The target was a universal stress protein from the Bacteroidota/Chlorobiota group.

Target sequence: MKLRKVLVTTDLSDESRSAVEYAAWLAEGHGAEVVLLYCVDNIPSVAYHTVDLTFDRFREELVRQERRRLDAFAASFGKRLPVPLTVVMTEGNASAAILRYAEKHRIDQIVMNTHGRTGIQHAVLGSIAEKVVRHAPCPVTTIRSASPPRPRSSGKRVSSR
Starting binder sequence: MTLLEEYKETLEQSREAIARVKSPRKRRAYENMLAGFEQIYENAKKNGLDEQRLGIARFFLKFVRKELQ

Here is the predicted structure of the unmutated complex.
Amino acid sequence: MKLRKVLVTTDLSDESRSAVEYAAWLAEGHGAEVVLLYCVDNIPSVAYHTVDLTFDRFREELVRQERRRLDAFAASFGKRLPVPLTVVMTEGNASAAILRYAEKHRIDQIVMNTHGRTGIQHAVLGSIAEKVVRHAPCPVTTIRSASPPRPRSSGKRVSSR
Amino acid sequence: MTLLEEYKETLEQSREAIARVKSPRKRRAYENMLAGFEQIYENAKKNGLDEQRLGIARFFLKFVRKELQ
Repeated sequence: MKLRKVLVTTDLSDESRSAVEYAAWLAEGHGAEVVLLYCVDNIPSVAYHTVDLTFDRFREELVRQERRRLDAFAASFGKRLPVPLTVVMTEGNASAAILRYAEKHRIDQIVMNTHGRTGIQHAVLGSIAEKVVRHAPCPVTTIRSASPPRPRSSGKRVSSR
Repeated sequence: MTLLEEYKETLEQSREAIARVKSPRKRRAYENMLAGFEQIYENAKKNGLDEQRLGIARFFLKFVRKELQ
């Protein structure tokens, strides 16, 4: 089986960088391309019920802001990645968008972090990753972020060094 | 401040801006909208919410307030 296209997802957090790095490493080893996908999810349903032109202008502003954030996130890797990223932004339900993209573009491998922006409160798989793992048309690799240093409550680390 | 505290503050600022809307029809529409965003706040307090959802909701409230000025 040839690995030609790797899809990596991001929520633009620092924690998601490990999945991007893993996907790039995997793709280089197989001569594959990498697609970085960010989904703008969770626009409140009440916003859709505003009957005047405010919603269209809001959506334009939101899309513009989120595009800038995504472009900055991708650019922050600089030339450190062994392969370039194809950067894609989409809107709507995140798990559905990921699955739809993977099917439509015949993605060979999905890479994503175990948890999203809701923070790490327990060991269970985040809801987006869980749905993607259950329904994906291809293998899914889930990445735990590199563990931050565990805080030690000793307070003995000298700040004056 | 936490995102939830910032959201609450933005709700109140938006309420004040909406109260100054002169068109009764527009004011009522924005008041109905604001009630929905209050429900988002109450749900977040009780059940926890995705930070993206609160962030986008707060961004929308700030956008509306700017449009009303």

Every structure and every effect on binding described here was computed by a prediction model; none was measured.

In trial 1, per the model, the mutations Ser14 to Thr, Gln39 to Glu and Arg53 to Gln, made together in the starting design, probably did not alter affinity for the target. Binder residues 14, on helix 1, and 39, on helix 2, had no steady contact with the target before or after. Arg53, on helix 3, lay only loosely against target Asn42, and Gln53 did the same. With no firm contact exchanged, a flat result was perhaps unsurprising. The starting design remained the parent.

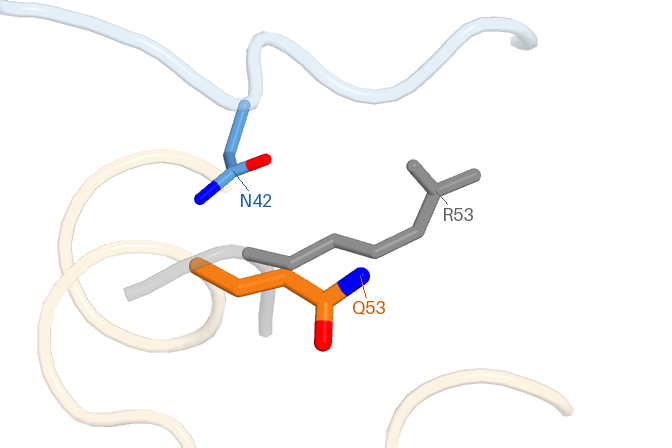
Close-up of Arg53 to Gln near target Asn42, with the old side chain in gray, the new one in orange and the target's residues in blue. The close-ups each come from a single predicted structure, whose polar contacts are dashed; the text counts only contacts that most of the models share.

The affinity of the trial 2 variant, which carried Met33 to Ile, Gly36 to Asn and Gln52 to Arg, probably sank below the running best. In the parent, Gln52 on helix 3 hydrogen-bonded to target Tyr38 and Asn42, while Met33 and Gly36 on helix 2 made only light contact with Thr50 and Val46. The variant's placement on the target was not predicted reliably, so its new contacts could not be read. Exchanging neutral Gln for a larger, charged Arg may have cost the hydrogen bonds, but the three mutations were not separated. The parent was unchanged.

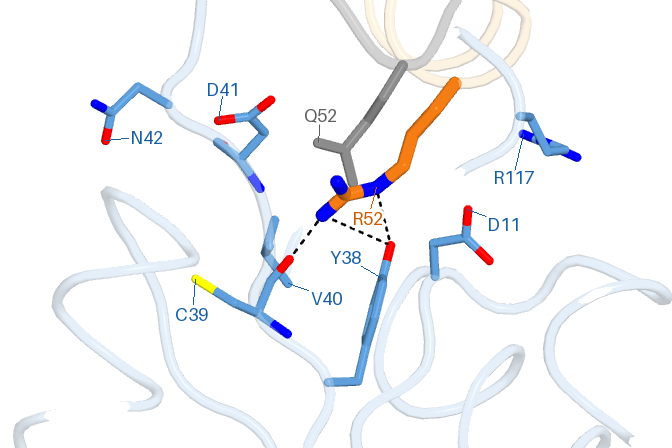
Close-up of Gln52 to Arg with target residues Asp11, Tyr38, Cys39, Val40, Asp41, Asn42 and Arg117.

Had the trial 3 mutations, Ile56 to Val and Ala57 to Trp, been adopted, the target was expected to be held more weakly. Both residues sat on helix 3. Ile56 packed against target Ile43 and Leu62, and Ala57 lay lightly against Pro44. The model gave no dependable arrangement for the variant. One plausible reason is size: Trp is far bulkier than Ala, and Val is slightly smaller than Ile. Which change mattered more was not resolved, and the parent stayed in place.

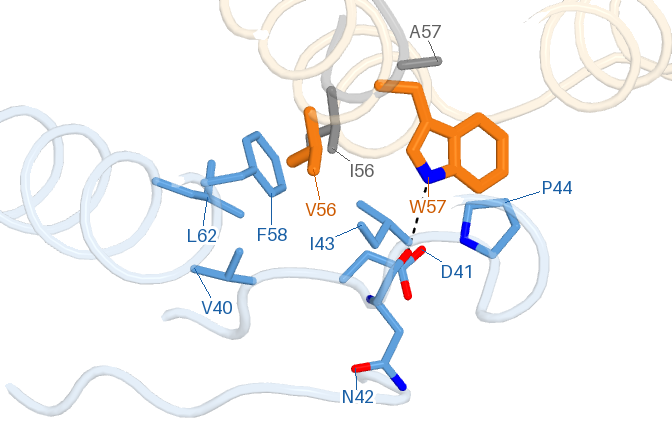
Close-up of Ile56 to Val and Ala57 to Trp with target residues Val40, Asp41, Asn42, Ile43, Pro44, Phe58 and Leu62.

Note: in trial 4, Ala57 to Tyr together with Phe60 to Val was expected to weaken the complex with the target by a large margin. Ala57 again began with slight contact to target Pro44, and Phe60, one turn further along helix 3, packed on Ala47 and Phe58. The variant's position on the target was again uncertain. Val is smaller than Phe and has no aromatic ring to set against Phe58, which may have contributed, as may the bulk of Tyr57. The parent was kept.

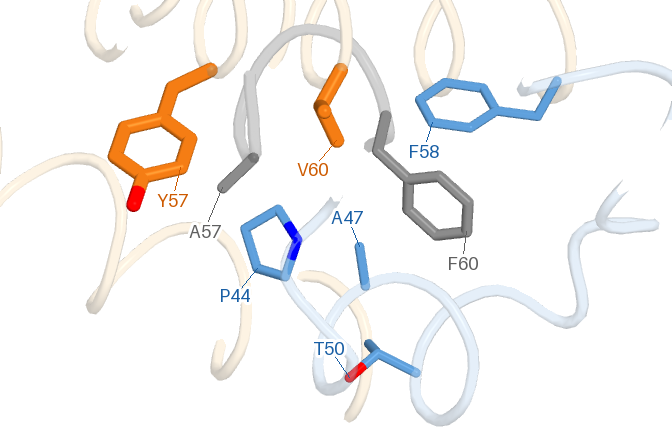
Close-up of Phe60 to Val and Ala57 to Tyr with target residues Pro44, Ala47, Thr50 and Phe58.

In this model, the trial 5 mutations Tyr30 to Phe, Asn32 to Lys and Leu49 to Ala rendered the binder no more or less sticky toward the target. Tyr30, on helix 2, had only brushed target Asp52 and Thr54, and Phe30 lost even that. Residue 32 touched nothing steadily in either form. In the loop before helix 3, Leu49 had no steady contact, and Ala49 came lightly near Arg117. The changes thus fell where the parent had little to lose. It was retained.

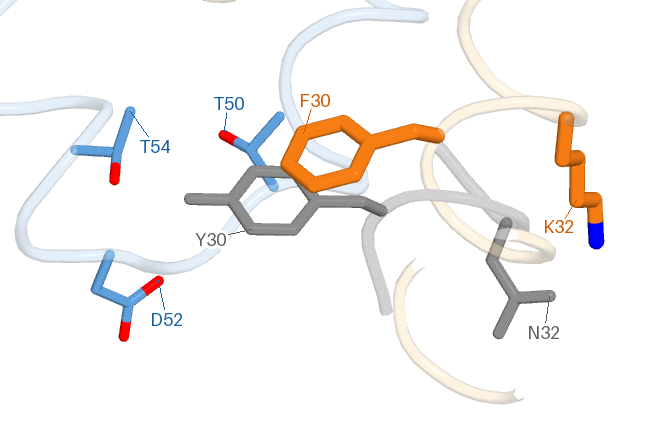
Close-up of Tyr30 to Phe and Asn32 to Lys with target residues Thr50, Asp52 and Thr54.

Per the model, the trial 6 mutations Gly55 to Arg and Lys66 to Arg probably boosted affinity for the target by a large margin. Both residues were on helix 3, and neither had a steady contact in the parent. Arg55 hydrogen-bonded to target Tyr38, formed a salt bridge with Glu66 and packed against Arg69, although the two like charges sat close together. Arg66 formed a salt bridge with Glu61. Positive side chains facing acidic target residues offer a likely reason, though the two mutations were not tested apart. Both were carried forward, and this variant became the new parent.

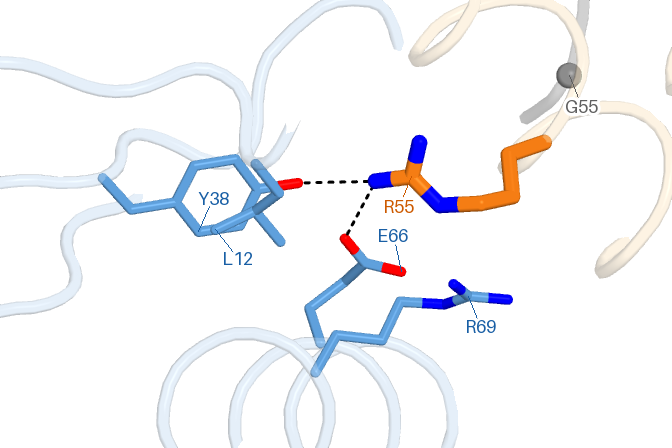
Close-up of Gly55 to Arg with target residues Leu12, Tyr38, Glu66 and Arg69.

The affinity of the trial 7 variant, with Ala29 to Lys and Arg55 back to Gly, probably sank below the running best. Gly55 had no side chain with which to keep the parent's contacts to target Tyr38, Glu66 and Arg69. On helix 2, Lys29 only grazed Thr50, Val51 and Asp52, where Ala29 had touched nothing steadily. Losing the charge pairing with Glu66 probably hurt, but the share due to Lys29 was unknown. Arg55 stayed in the parent.

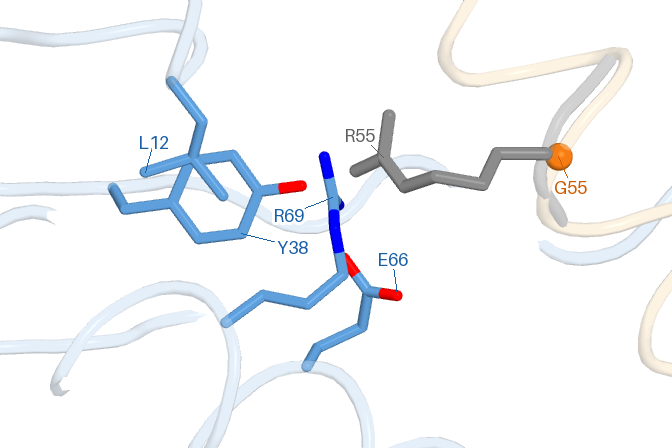
Close-up of Arg55 to Gly with target residues Leu12, Tyr38, Glu66 and Arg69.

Had the trial 8 mutations, Lys26 to Val, Leu49 to Arg and Asp50 to Tyr, been adopted, the target was expected to be held more weakly. In the parent, Lys26 on helix 2 formed a salt bridge with target Asp52, and Asp50 in the loop formed another with Arg117. Neither Val26 nor Tyr50 kept a steady contact. Arg49 moved only lightly against His115 and Gly116. The loss of two opposite-charge pairs is a reasonable explanation, though Phe37 also lost its packing on Pro44 and Val46. The parent did not change.

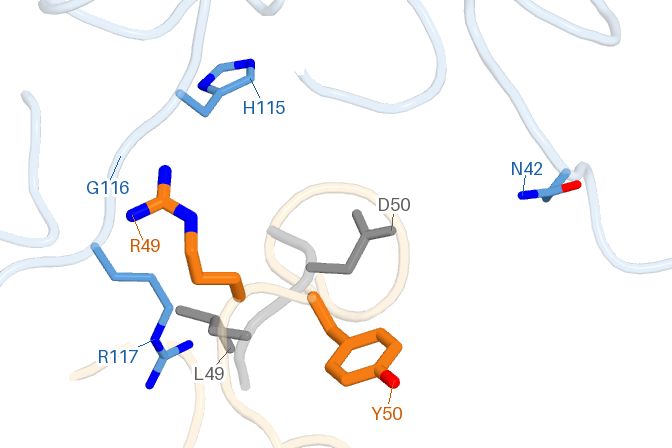
Close-up of Leu49 to Arg and Asp50 to Tyr with target residues Asn42, His115, Gly116 and Arg117.

Note: in trial 9, Gln52 to Asn, Ile56 to Leu and Phe59 to Met were together expected to weaken the complex with the target greatly. Gln52 had hydrogen-bonded to the side chains of target Tyr38 and Asn42 and to the backbone of Cys39 and Asp41; Asn52 kept only a hydrogen bond to Asp41. Leu56 made light contacts where Ile56 had packed on Ile43 and Leu62. Met59 still packed on Phe58, Leu62 and Gln65 but not Glu61. The shorter Asn may have been unable to reach the same partners, but all three positions had weakened at once. The parent was kept.

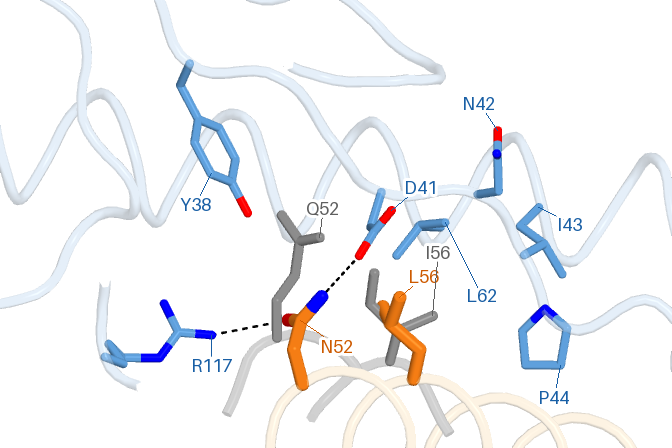
Close-up of Gln52 to Asn and Ile56 to Leu with target residues Tyr38, Asp41, Asn42, Ile43, Pro44, Leu62 and Arg117.

In this model, the trial 10 mutations Ala29 to Gly, Met33 to Ile and Phe59 to Val rendered the binder much less sticky toward the target. On helix 3, Phe59 had packed on target Phe58, Glu61, Leu62 and Gln65; Val59 reached only Phe58 and Leu62. Ile33 gained packing on Ala47 and Val51, yet Phe37 and Ile40 lost contacts with Val46 and Pro44. The smaller, non-aromatic Val probably filled less of the surface around Phe58, but its effect was not isolated. The parent remained.

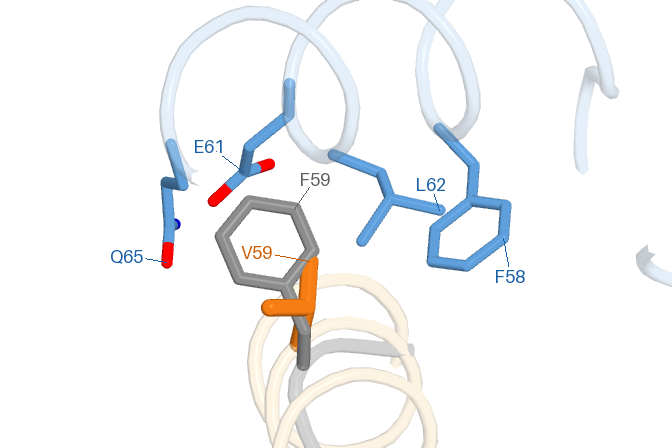
Close-up of Phe59 to Val with target residues Phe58, Glu61, Leu62 and Gln65.

Per the model, the trial 11 mutations Lys26 to His, Leu49 to Met and Glu67 to Arg probably lowered affinity for the target by a large margin. Lys26 lost its salt bridge with target Asp52, and His26 found no steady contact. Met49 sat as loosely near Arg117 and Thr118 as Leu49 had. Near the end of helix 3, Glu67 had paired with Arg57; Arg67 kept only packing on Leu53. Placing a positive charge near Arg57 was probably unfavorable, although the mutations came as a group. The parent was retained.

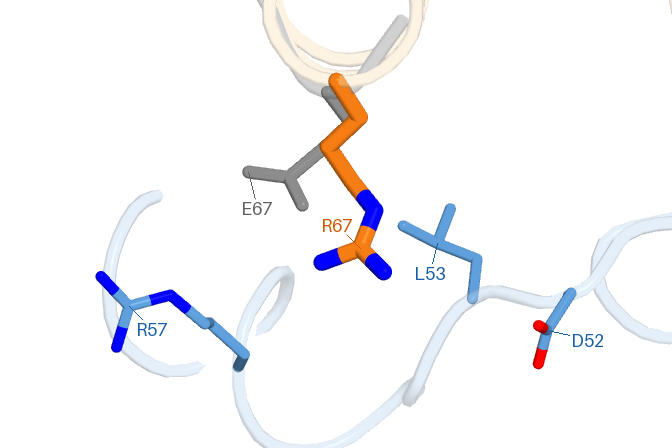
Close-up of Glu67 to Arg with target residues Asp52, Leu53 and Arg57.

The affinity of the trial 12 variant, with Met33 to Ile and Gln52 to Arg, probably sank far below the running best. Arg52 packed on target Asp11 and Tyr38 and formed a salt bridge with Asp41, but gave up the hydrogen bonds of Gln52 to Tyr38, Asn42 and the backbone of Cys39 and Asp41. Ile33 gained packing on Ala47 and Val51, while Phe37, Ile40 and Ile56 each lost a contact. One salt bridge apparently did not make up for the lost set, though the pair was not separated. The parent was unchanged.

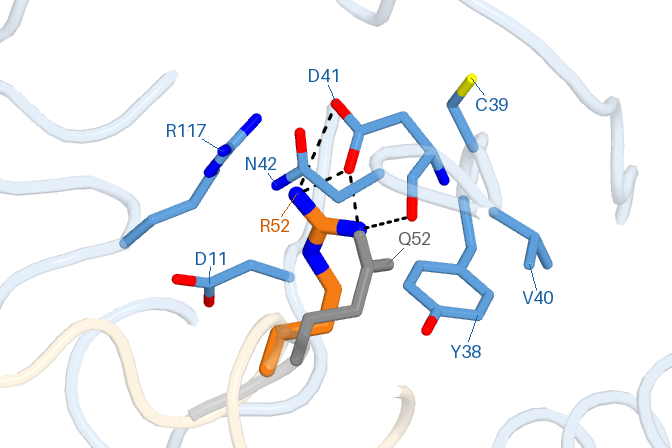
Close-up of Gln52 to Arg with target residues Asp11, Tyr38, Cys39, Val40, Asp41, Asn42 and Arg117.

Had the trial 13 mutations, Met33 to Ile and Phe59 to Val, been adopted, the target was expected to be held much more weakly. These two had appeared in trial 10 alongside Ala29 to Gly, so that third change was not needed for a large predicted loss. Here Val59 still touched target Phe58, Glu61, Leu62 and Gln65, and Ile33 gained Ala47 and Thr50. Phe37 and Ile40, however, lost Pro44, and Gln52 lost its bond to Asn42. The contact list alone did not fully account for the size of the drop. The parent stayed.

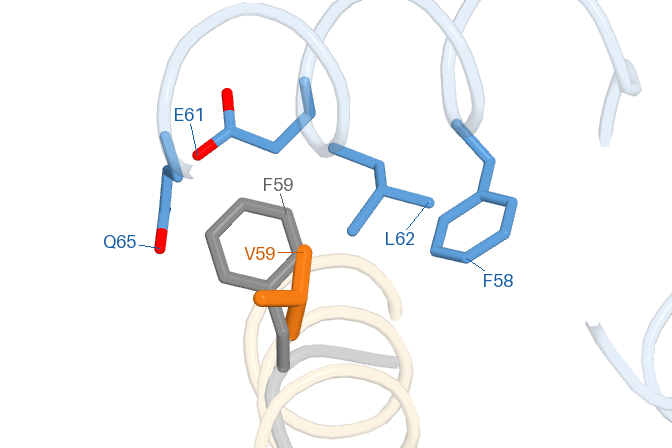
Close-up of Phe59 to Val with target residues Phe58, Glu61, Leu62 and Gln65.

Note: in trial 14, Met1 to Ser with Arg66 to Gln was expected to weaken the complex with the target. Residue 1 had no steady target contact in either form. Arg66 had formed a salt bridge with target Glu61, and Gln66 formed no steady contact. Gln carries no charge to pair with Glu61, which is the likelier source of the loss, though the contacts could not rule out a role for residue 1. Arg66 was kept in the parent.

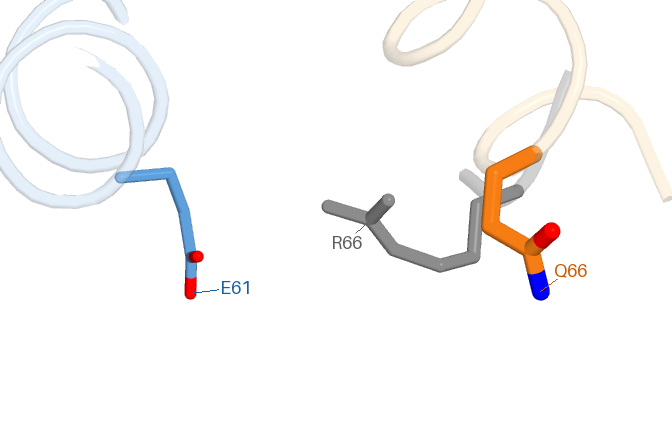
Close-up of Arg66 to Gln with target residue Glu61.

In this model, the trial 15 mutations Lys26 to Glu, Ala57 to Leu and Phe60 to Thr rendered the binder less sticky toward the target. Glu26 had no steady contact, where Lys26 had paired with target Asp52. Leu57 gained packing on Pro44, but Thr60 kept only Phe58 and lost Ala47. Phe37 and Ile40 also let go of Pro44. Glu26 would repel Asp52 rather than attract it, one likely contribution among three. The parent was kept.

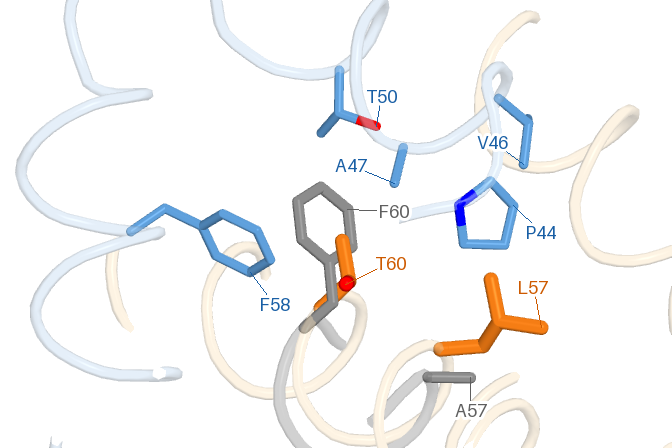
Close-up of Phe60 to Thr and Ala57 to Leu with target residues Pro44, Val46, Ala47, Thr50 and Phe58.

Per the model, the trial 16 mutations Glu51 to Ser and Phe59 to Val probably lowered affinity for the target by a large margin. Glu51, at the start of helix 3, had only brushed target Arg117, and Ser51 lost that touch. Val59 kept Phe58, Leu62 and Gln65 but not Glu61. Val59 had now accompanied a large predicted loss without Ile33, which made the reduced bulk at position 59 a stronger suspect, though still not an isolated one. The parent did not change.

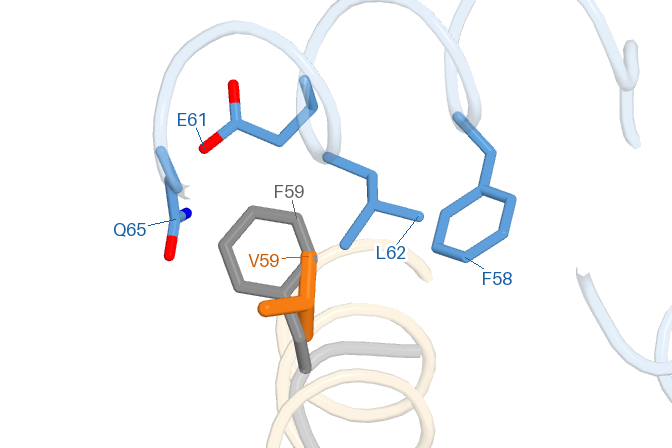
Close-up of Phe59 to Val with target residues Phe58, Glu61, Leu62 and Gln65.

The affinity of the trial 17 variant, with Tyr30 to Trp, Phe37 to Asp and Phe59 to Trp, probably sank far below the running best. Phe37, on helix 2, had packed on target Pro44 and Val46, and Asp37 made no steady contact. Trp59 kept Phe58, Glu61 and Leu62 but lost Gln65. Trp30 lost the light touches of Tyr30 on Asp52 and Leu53. A charged Asp is poorly suited to a nonpolar patch, a probable factor, but the three changes were not told apart. The parent remained.

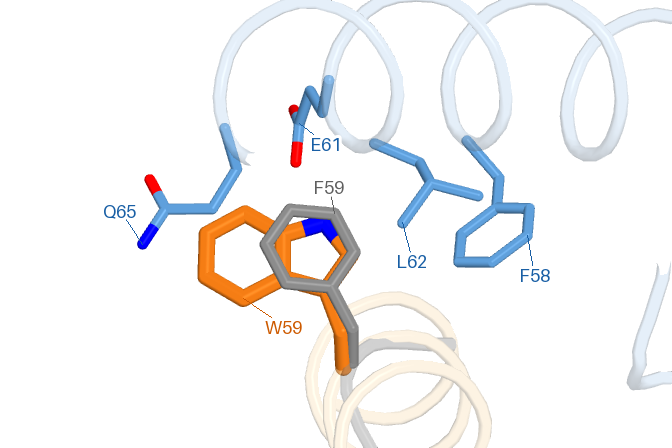
Close-up of Phe59 to Trp with target residues Phe58, Glu61, Leu62 and Gln65.

Had the trial 18 mutations, Arg53 to Asp, Arg55 to Ile and Ile56 to Tyr, been adopted, the target was expected to be held more tightly. They were adopted, and the variant became the new parent. Asp53 lost the packing of Arg53 on target Asn42. Ile55 gave up the bonds to Tyr38 and Glu66 but still packed on Arg69. Tyr56 packed on Asn42, Ile43, Leu62 and Glu66 and hydrogen-bonded to the backbone of Asp41. The binder also shifted on the target, bringing Ala29 and Tyr30 against Thr54 and Met33 against Phe55. Tyr56, both aromatic and polar, probably helped by combining packing with a hydrogen bond, but the gain belonged to the set.

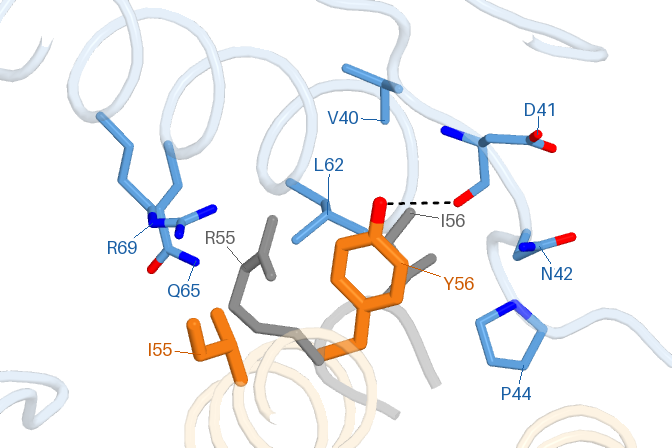
Close-up of Ile56 to Tyr and Arg55 to Ile with target residues Val40, Asp41, Asn42, Pro44, Leu62, Gln65 and Arg69.

Note: in trial 19, Phe37 to Leu, Asp50 to Trp and Glu51 to Asp were together expected to weaken the complex with the target greatly. In the parent, Phe37 packed on target Pro44, Asp50 formed a salt bridge with Arg117, and Glu51 had no steady contact. The variant had no reliable predicted placement, so its contacts could not be compared. Replacing Asp50 with uncharged Trp would remove the charge pairing with Arg117, one possible cause among three changes. The parent was kept.

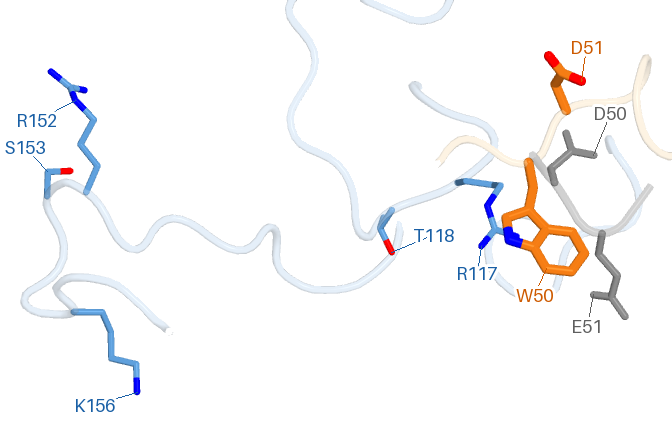
Close-up of Asp50 to Trp and Glu51 to Asp with target residues Arg117, Thr118, Arg152, Ser153 and Lys156.

The best design overall was therefore the one from trial 18, predicted to bind far better than the starting design. It differed from the start by Arg53 to Asp, Gly55 to Ile, Ile56 to Tyr and Lys66 to Arg.

Final binder sequence: MTLLEEYKETLEQSREAIARVKSPRKRRAYENMLAGFEQIYENAKKNGLDEQDLIYARFFLKFVRRELQ

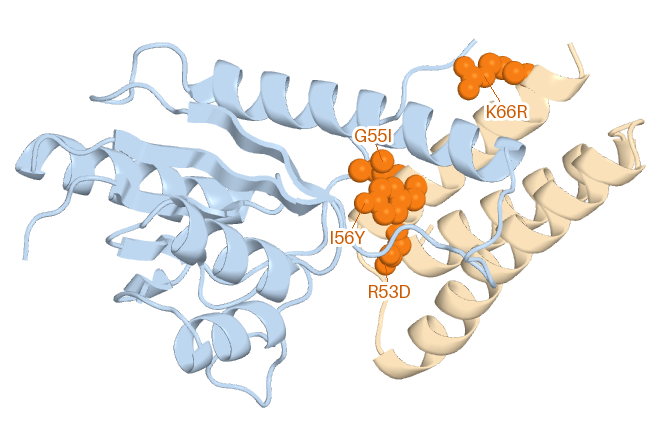
The whole final complex, with the target in pale blue, the binder in pale orange and the side chains that differ from the start as orange spheres.

Taken together, the predictions favored a binder that laid helix 3 along the target's Phe58, Glu61, Leu62 and Gln65, with helix 2 covering Pro44. Position 59 called for Phe: Val, Met and Trp all accompanied large predicted losses, though never alone. Large nonpolar side chains were also favored at 37 and 60, where every replacement tried came with a loss. Phe63 packed on Arg57, Phe58 and Glu61 and was never varied.

Position 56 favored Tyr, in company with Asp53 and Ile55; Val and Leu there had gone with losses in earlier parents. At 55, Arg and then Ile each arrived with a gain, while the return to Gly came with a loss. Position 57 was best left as small Ala, since Trp, Tyr and Leu all belonged to weaker variants. Gln suited 52, where neither Arg nor Asn kept its hydrogen bonds; in the final design it bonded to target Glu66 and Arg69.

Charge mattered at the edges. Arg66 faced target Glu61 and Asp50 faced Arg117, and variants that removed either pairing were predicted to be weaker. Lys26 paired with Asp52 in the trial 6 parent, and all three of its replacements came with losses, but that contact was not among those of the final design. The predictions advised against like charges facing each other, a charged residue against Pro44 and Val46, and Ile at 33, which appeared only in weaker variants, always with other changes. Positions 14, 32 and 39, which had no steady contact, tolerated the single replacement tried at each.